# A helical minibinder against RnfG

A lysine on a β-strand of the target offers a binder two kinds of chemistry: a hydrocarbon stem to lean on and a positive tip to pair with. It belongs to a site that combines strands of mixed polarity with a largely hydrophobic N-terminal helix. The target is the predicted RnfG subunit of a Clostridium NADH:ubiquinone oxidoreductase.

Target sequence: MKLRVIAATLLAATLLVGCGSKASGEKLTGKAEGFGGEVTVEVTVDGDKITDVKAVGDSETDGIGSKAIEELPGKIVEANSADVEVVSGATVTSTAIIDAVKSALESK

Starting binder: SILKKLSEIITILHVIYGIIMLYKFIKFIKKVKKYVKKKEKKIVKKEKSPEKALKKIDKIEEKGQKKIDKMQAKIILVHIIFLILEFLLD

Predicted complex (target, then binder):
């Protein structure tokens, strides 16, 4: 009997692991002016929790802004807030991403 | 009885299967997520239209999730087959 409990637990763990692999929630869009053009973000929220952030636009031309596009989405999700530190050397793009995320959250 | 011993052996195999496949599933999810992130970086660099970039990103994430869901379904099906065998031999 104890072995069957272990097997059932492994099945349950498989279900839980698969469930946690998907970002869930409502998708919100925000925009702000960045260094080389408009920055667009897509923020996924589940209630009060930010589950995913995507940022596109300003970093198209490669350079300083691309670091902000790569780094800030993860930091915003981790902090569960738009109020995160700018990326060193990419303050304009960082501010645009932060402002775009705030705009998306206010559109809810 | 022989049936009880067979049921015990099948349960042991079920546990071994569950351990191995849970480990492999976790690694597979990490591999798919890493691949999806790599594709997203390329889309962001190359696509000039933000709306088109976001659509392509959503599509690649959906494809990745379908691969994860497919593997999960296969693992669960085998778990169910084991559970049916264990019930029938009990």
């Amino acid at each position: 009997m104890k072995l069957r409990v272990i097997a059932a637990t492994l099945l349950a763990a498989t279900l839980l692991v698969g469930c946690g692999s998907k970002a869930s929630g409502e998708k919100l869009t925000g925009k702000a002016e960045g260094f080389g053009g408009e920055v667009t973000v897509e923020v996924t929220v589940d209630g009060d929790k930010i589950t995913d952030v995507k940022a596109v636009g300003d970093s198209e031309t490669d350079g300083i802004g691309s670091k902000a596009i790569e780094e800030l989405p993860g930091k915003i999700v981790e902090a569960n807030s738009a109020d995160v530190e700018v990326v060193s050397g990419a303050t304009v793009t960082s501010t645009a991403i932060i402002d775009a995320v705030k705009s998306a959250l206010e559109s809810k | 009885s022989i049936l009880k011993k067979l049921s015990e052996i099948i349960t042991i195999l079920h546990v071994i299967y569950g351990i191995i496949m849970l480990y492999k599933f976790i690694k597979f999810i990490k591999k798919v997520k890493k691949y999806v992130k790599k594709k997203e970086k390329k889309i962001v660099k190359k696509e000039k239209s933000p709306e088109k970039a976001l659509k392509k990103i959503d599509k690649i994430e959906e494809k990745g999730q379908k691969k994860i869901d497919k593997m999960q379904a296969k693992i669960i099906l085998v778990h169910i087959i084991f559970l049916i065998l264990e019930f029938l031999l009990d």

The binder has 90 residues and two helices, both of which run alongside the target's N-terminal helix. Its second helix also meets the strands around that lysine, Lys54. All structures and outcomes here are computational predictions, not measurements. Each mutant is built on the best design so far, called the baseline.

## The strands around the target's Lys54

The thing to know about Ile19Leu + Val44Met + Leu54Trp is that it strengthens the predicted interaction. The binder's Val44 only grazes the target's Val56, whereas the longer methionine reaches Lys54 and Ala55. Tryptophan at binder position 54 covers much the same patch as leucine, exchanging the target's Thr40 for Val41, and Leu19 stays against the target's Leu10.

Nearby, the binder loses salt bridges to the target's Lys27 and Lys31, while its Lys45 gains one to Glu70. Fuller coverage of the strands plausibly explains the improvement, though no edit is isolated. All three enter the baseline.

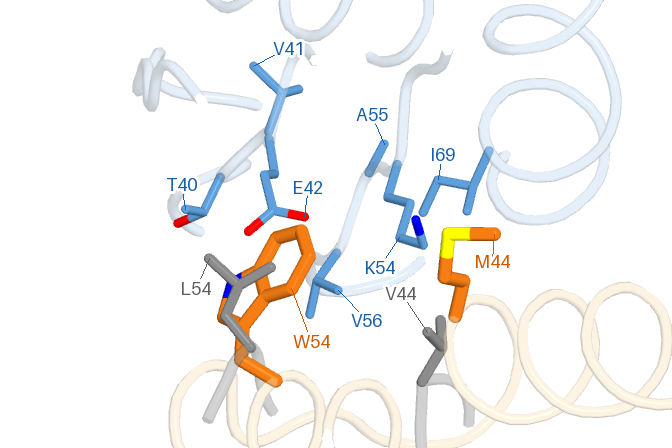
Leu54Trp and Val44Met, with old side chains in gray and new ones in orange, beside target residues in blue, including Val41, Glu42, Lys54 and Val56. Only one of the repeated predictions is pictured each time, with dashes for its possible hydrogen bonds; the discussion ignores those that don't recur across predictions.

## Along the target's N-terminal helix

The Gly18Ser + Phe25Met + Glu47Ile mutant is predicted to engage the target less strongly than the baseline does. The binder's Phe25 spans the target's Thr14, Val17 and Gly18, where the lack of a glycine side chain leaves room for a ring. Methionine misses that glycine, and the binder's second helix loses contacts with Thr14 and Leu11. Ser18 settles against the target's Leu10 and Ile47 brushes Val56, apparently without compensating.

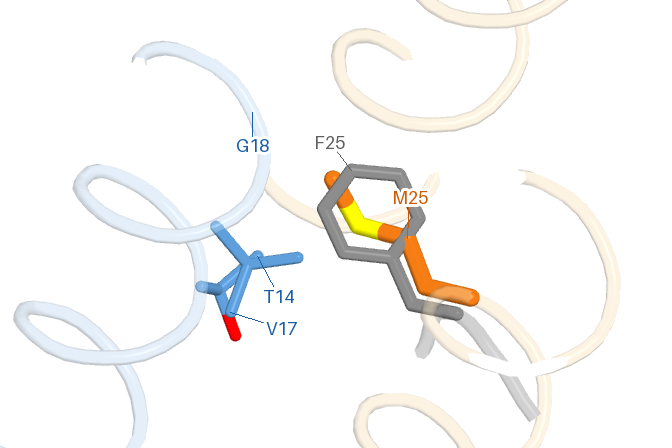
Phe25Met beside the target's Thr14, Val17 and Gly18.

Introducing Leu19Ile + Ile60Val + Ile76Leu leaves predicted binding about the same. Either isomer at binder position 19 meets the target's Leu10, and position 60 makes no lasting contact. Leu76 keeps the target's Leu11 and Leu15 and adds Thr14. These conservative swaps seem tolerated, but none is carried forward.

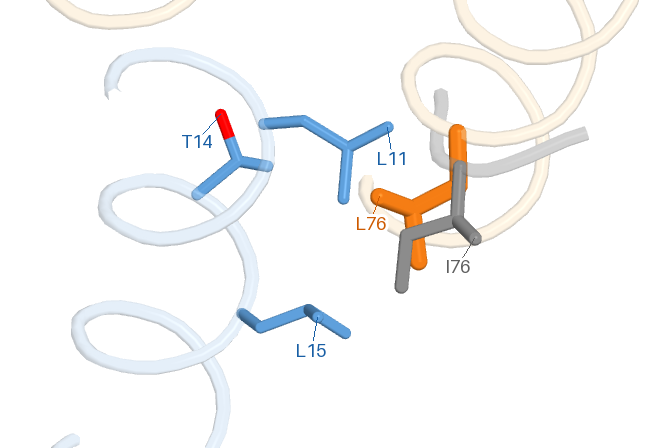
Ile76Leu beside the target's Leu11, Thr14 and Leu15.

Owing to Gly18Leu + Phe25Gln + Ile57Phe, the modelled complex weakens greatly. The binder's Gln25 hydrogen-bonds to the backbone of the target's Thr14 and still touches Val17, but gives up the ring's packing against Thr14 and Gly18. Leu18 now lies against the target's Ala7 and Leu10, while the binder's His14 loses Ala7, which suggests crowding. Phe57 adds a contact with the target's Val56, yet the new contacts do not offset the losses.

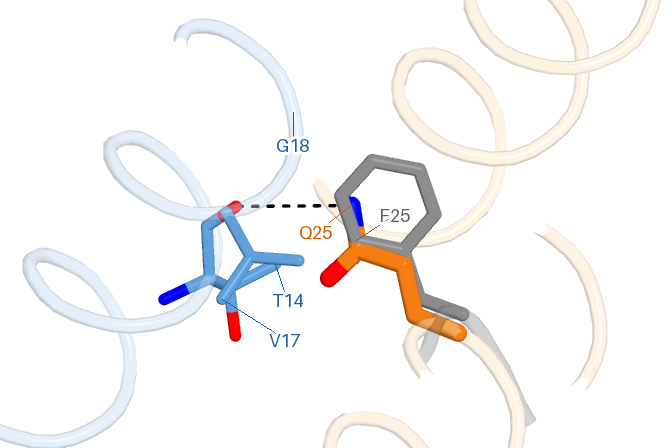
Phe25Gln beside the target's Thr14, Val17 and Gly18.

With Leu22Phe + Phe25Trp + His79Phe, the binder falls far short of the baseline in the prediction. In the baseline, these three positions meet the target's Ala13, its Thr14 to Gly18 stretch, and its Leu10 and Leu11, respectively. The mutant cannot be placed reliably on the target, so its contacts are unknown. Larger rings may overfill the space between closely fitted helices.

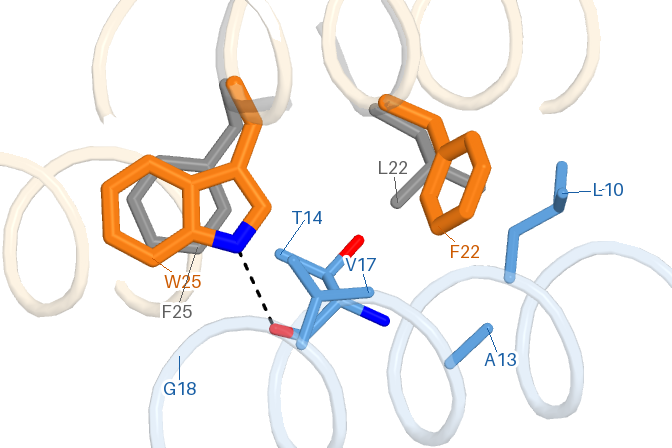
Phe25Trp and Leu22Phe with the target's Leu10, Ala13, Thr14, Val17 and Gly18.

## The two ends of the interface

The His14Gln + Trp54Lys + Glu86Gln edits sharply weaken the predicted interaction. Beforehand, the binder's His14 rests on the target's Ala7, Glu86 skims Arg4, and Trp54 covers the strands. No dependable arrangement emerges afterward. Replacing a broad ring with a positive charge beside the target's Lys54 is one possible cause.

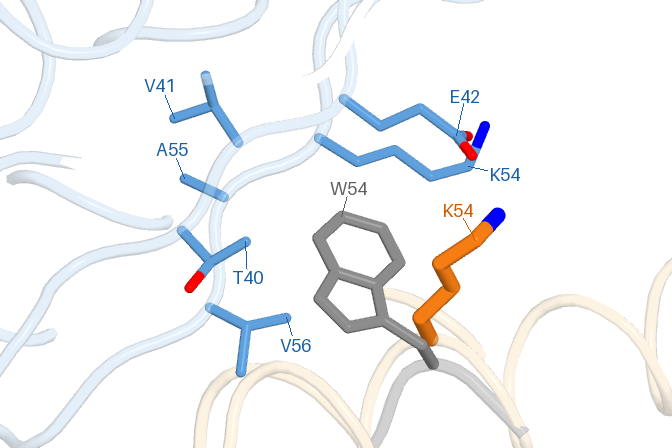
Trp54Lys, laid onto the earlier design's pose, near the target's Val41, Glu42, Lys54 and Val56.

The Ile12Leu + Lys48Glu + Ala53Phe mutant is expected to hold the target less firmly than the baseline. Binder positions 12 and 48 lose faint contacts with the target's Leu3 and Asp58, and Phe53 meets Val56 as alanine does. The binder gains contacts on the strands, but its Ile29 and Lys33 let go of the target's Ser21. The bulkier ring may shift the binder, helping one region at another's expense.

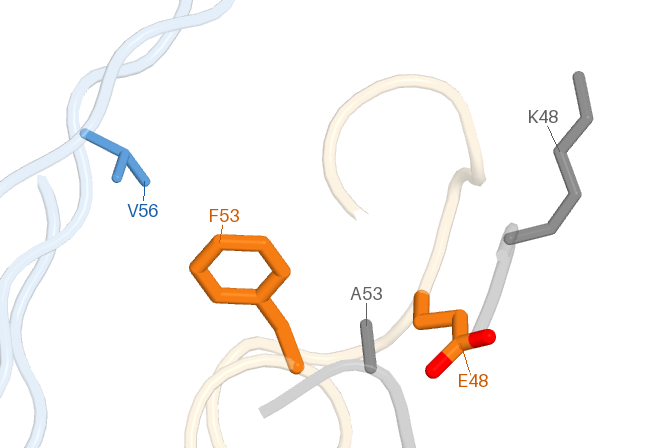
Ala53Phe and Lys48Glu with the target's Val56, the old binder laid onto the new pose.

Introducing His14Phe + Phe25Glu + His79Trp lowers computed binding greatly. The baseline's histidines lie against the target's Ala7, Leu10 and Leu11, and both give way to larger rings. Glu25 puts a charge where phenylalanine covers the target's Val17 and Gly18. Crowding or the cost of burying a carboxylate could be responsible, but there is no trustworthy structure to decide between them.

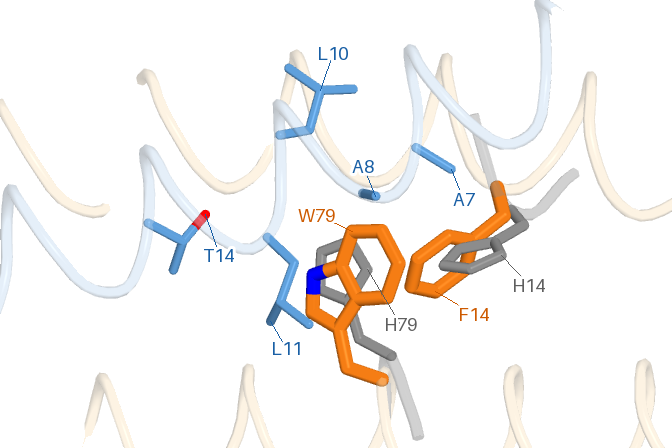
His79Trp and His14Phe with the target's Ala7, Ala8, Leu10, Leu11 and Thr14.

## Polar contacts around the target's Ser21, Lys54 and Glu70

With Leu19Ile + Lys45Ala + Gln65Glu, the modelled complex holds about as well as before. The binder's Ala45 still touches the target's Glu70 without the salt bridge, which therefore looks dispensable. Glu65 loses glutamine's contacts with the target's Ser21 and Lys22, although the binder's Asp69 now pairs with Lys22 and may compensate. Ile19 stays on the target's Leu10. The baseline is unchanged.

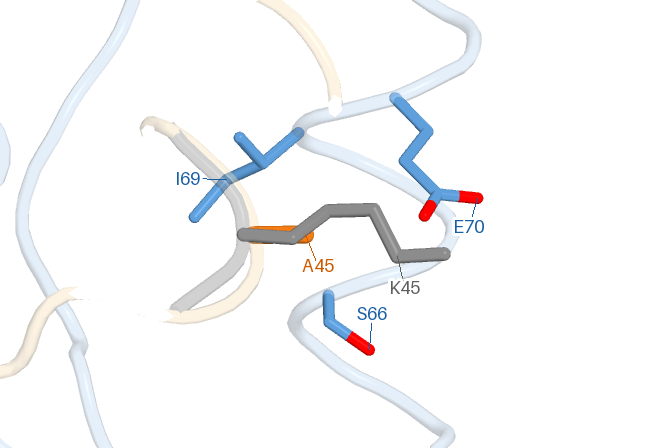
Lys45Ala beside the target's Ser66, Ile69 and Glu70.

Assessed with Gly18Thr + Glu40Lys + Met44Lys, the binder is predicted to underperform the baseline by a wide margin. The baseline's Glu40 forms a salt bridge with the target's Lys54, and Met44 lies against the same residue. Two lysines here might repel it, while threonine adds a branched side chain near the target's Leu10. Both ideas are conjecture, since the mutant's placement is uncertain.

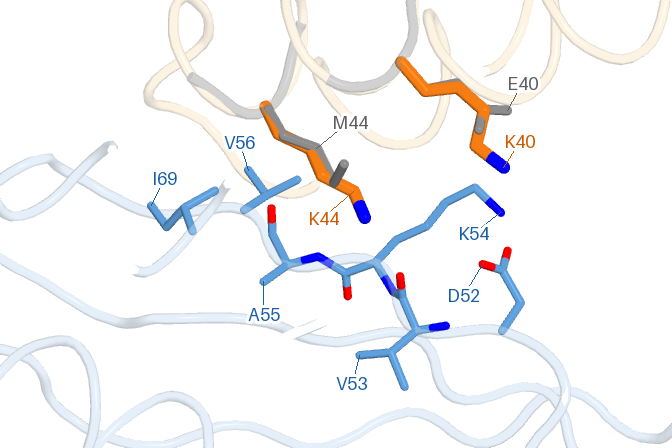
Met44Lys and Glu40Lys, laid onto the earlier design's pose, near the target's Asp52, Lys54, Ala55 and Val56.

The thing to know about Lys33Ala + Met44Leu + Glu47Arg is that it weakens the computed interaction. Alanine cannot make the hydrogen bond that the binder's Lys33 donates to the backbone of the target's Ser21. Leu44 meets the target's Val56 in place of Lys54 and Ala55, and Arg47 only just reaches Asp58. The lost hydrogen bond, the lost methionine contacts or both could account for the decline.

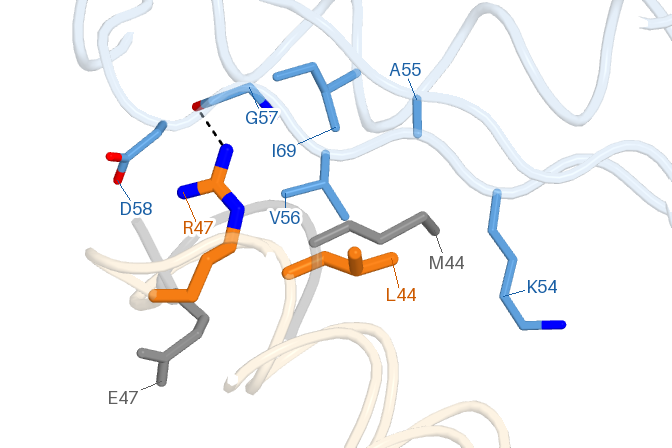
Met44Leu and Glu47Arg beside the target's Lys54, Ala55, Val56 and Asp58.

## The edges near the target's Arg4 and Ser66

The Glu8Arg + Thr11Tyr + Leu19Phe mutant is predicted to engage the target about as strongly as the baseline. The binder's Tyr11 keeps threonine's contacts with the target's Leu3 and Arg4 and adds a hydrogen bond to Arg4, but the binder's Ser7 loses its own. Arg8 leaves the target's Met1, and Phe19 remains on Leu10. Gains and losses appear to cancel, and the edits are not kept.

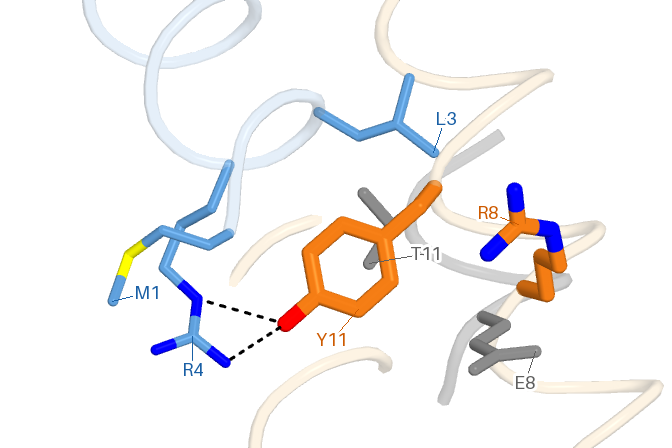
Thr11Tyr and Glu8Arg beside the target's Met1, Leu3 and Arg4.

Introducing Ser7Gln + Lys45Val + Ile60Leu raises predicted binding. The binder's Val45 gives up the salt bridge to the target's Glu70 but nestles against both Ser66 and Glu70. Gln7 loses serine's hydrogen bond to the target's Arg4, and position 60 still has no persistent contact. A compact nonpolar side chain may suit position 45, although the contacts do not fully explain the gain. This mutant becomes the baseline.

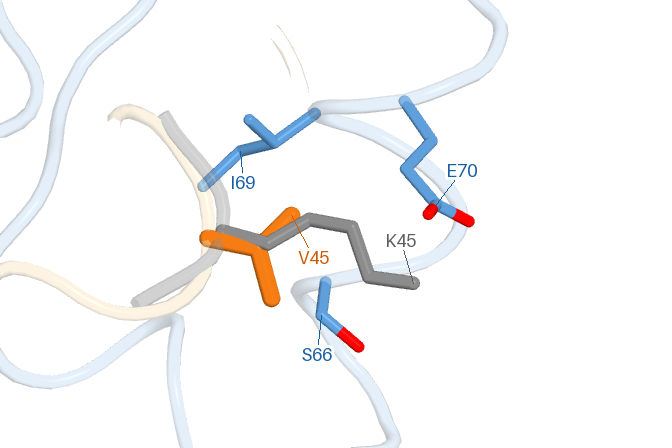
Lys45Val beside the target's Ser66, Ile69 and Glu70.

Owing to Val15Trp + Gln72Val + Glu86Trp, the modelled complex becomes much weaker. The binder's Val15 fits among the target's Leu3, Ile6 and Ala7, whereas tryptophan keeps only Ile6. Val72 cannot make glutamine's hydrogen bond to the backbone of the target's Thr14. Trp86 settles on the target's Leu3 and Arg4, but the binder's first helix loses contacts with Leu10, Ala13 and Val17, as though added bulk were wedging the helices apart.

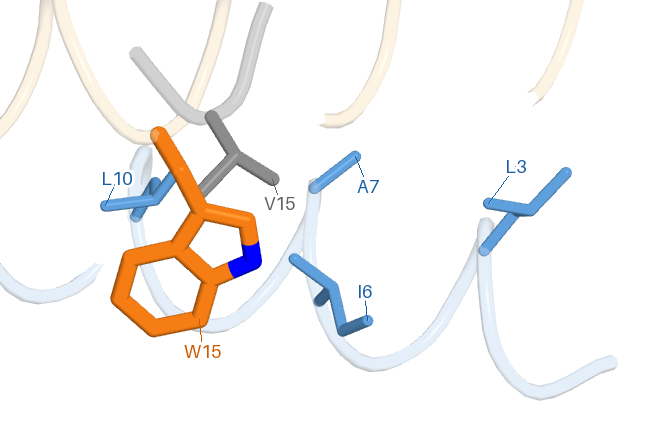
Val15Trp beside the target's Leu3, Ile6, Ala7 and Leu10.

## Across the strands, from the target's Thr40 to Asp52

Assessed with Lys33Asn + Trp54Lys + Glu61Gln, the binder is expected to do far worse than the baseline. The baseline's Lys33 hydrogen-bonds to the target's Ser21, Trp54 covers the strands and now hydrogen-bonds to Thr40, and Glu61 pairs with Lys27 and Lys54. The mutant yields no reliable complex. Both mutants with lysine at binder position 54 share this result, which casts suspicion on that edit without isolating it.

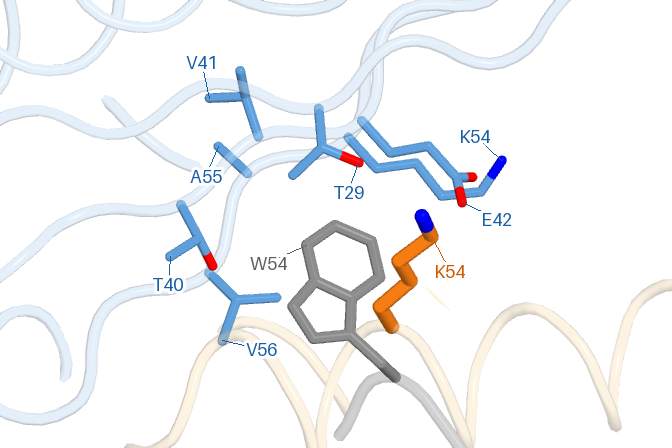
Trp54Lys, laid onto the earlier design's pose, near the target's Thr40, Glu42, Lys54 and Val56.

The Ile29Val + Val45Lys + Trp54Leu edits greatly weaken the predicted interaction. The binder's shorter Val29 hardly reaches the target's Val17 and Ser21, and Lys45 comes away from Ser66 and Glu70. Leu54 stays on the strands but lacks the hydrogen bond to the target's Thr40 and the contact with Val41. Although salt bridges to the target's Lys27 and Lys31 return, the binder's Glu40 and Met44 stop packing against Lys54. Tryptophan may thus help to seat its neighbors.

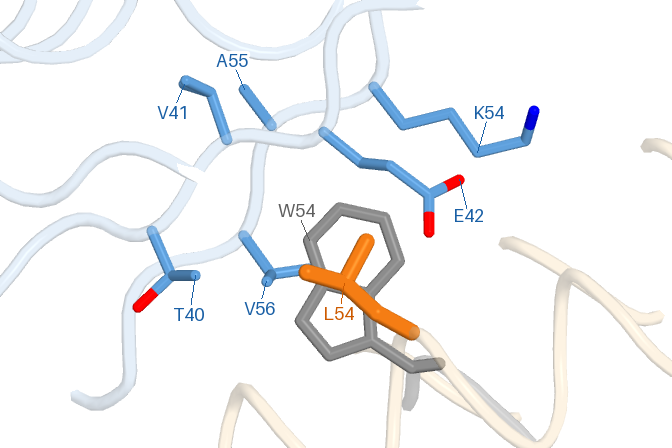
Trp54Leu beside the target's Thr40, Val41, Glu42, Lys54 and Val56.

The Glu40Arg + Glu62Lys + Leu83Phe mutant is predicted to engage the target more strongly than the baseline. The binder's Arg40 still leans on the target's Lys54, despite their like charges, and takes over a salt bridge to Asp52 from the binder's Lys37. Where Leu83 only brushes the target's Leu11, Phe83 lies over Ala7 and Ala8, whose small side chains leave room for a ring. The binder's Glu86 gains a backbone hydrogen bond with the target's Arg4, while Lys62 stays clear of the interface. Either Arg40 or Phe83 could drive the gain, and all three edits are kept.

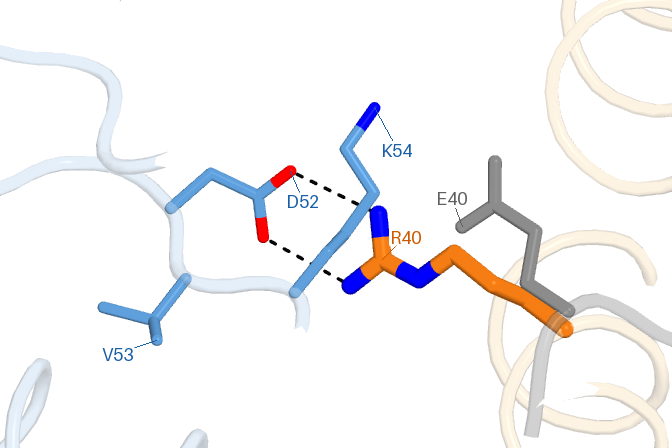
Glu40Arg beside the target's Asp52, Val53 and Lys54.

## The whole interface

The best design carries Ser7Gln + Ile19Leu + Glu40Arg + Val44Met + Lys45Val + Leu54Trp + Ile60Leu + Glu62Lys + Leu83Phe. It is predicted to bind far better than the starting design, with a confidently modelled interface.

Final binder: SILKKLQEIITILHVIYGLIMLYKFIKFIKKVKKYVKKKRKKIMVKEKSPEKAWKKIDKLEKKGQKKIDKMQAKIILVHIIFFILEFLLD

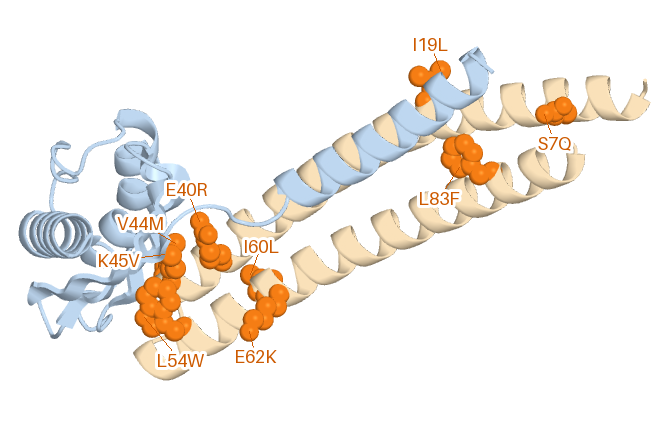
The final complex, with the target in pale blue, the binder in pale orange and side chains that differ from the start as orange spheres.

Along the target's N-terminal helix, the predictions favor a closely fitted, mostly nonpolar binder face: valine at 15, leucine at 22, phenylalanine at 25 and isoleucine at 29, with hydrogen bonds from Lys33 and Gln72 to the target's backbone. Binder position 19 tolerates leucine, isoleucine or phenylalanine, and 83 has room for a ring. On the strands and beside them, the favored binder has tryptophan at 54, methionine at 44, a compact valine at 45 and an arginine at 40 that reaches the target's Asp52.

The predictions disfavor mutants that put lysine at binder position 44 or 54, replace the binder's Phe25 or Gly18, or add large rings at 14, 15, 22, 53 or 79. Because the edits come in groups, these preferences are inferences, best supported where several mutants agree, as they do for the binder's Phe25 and Trp54.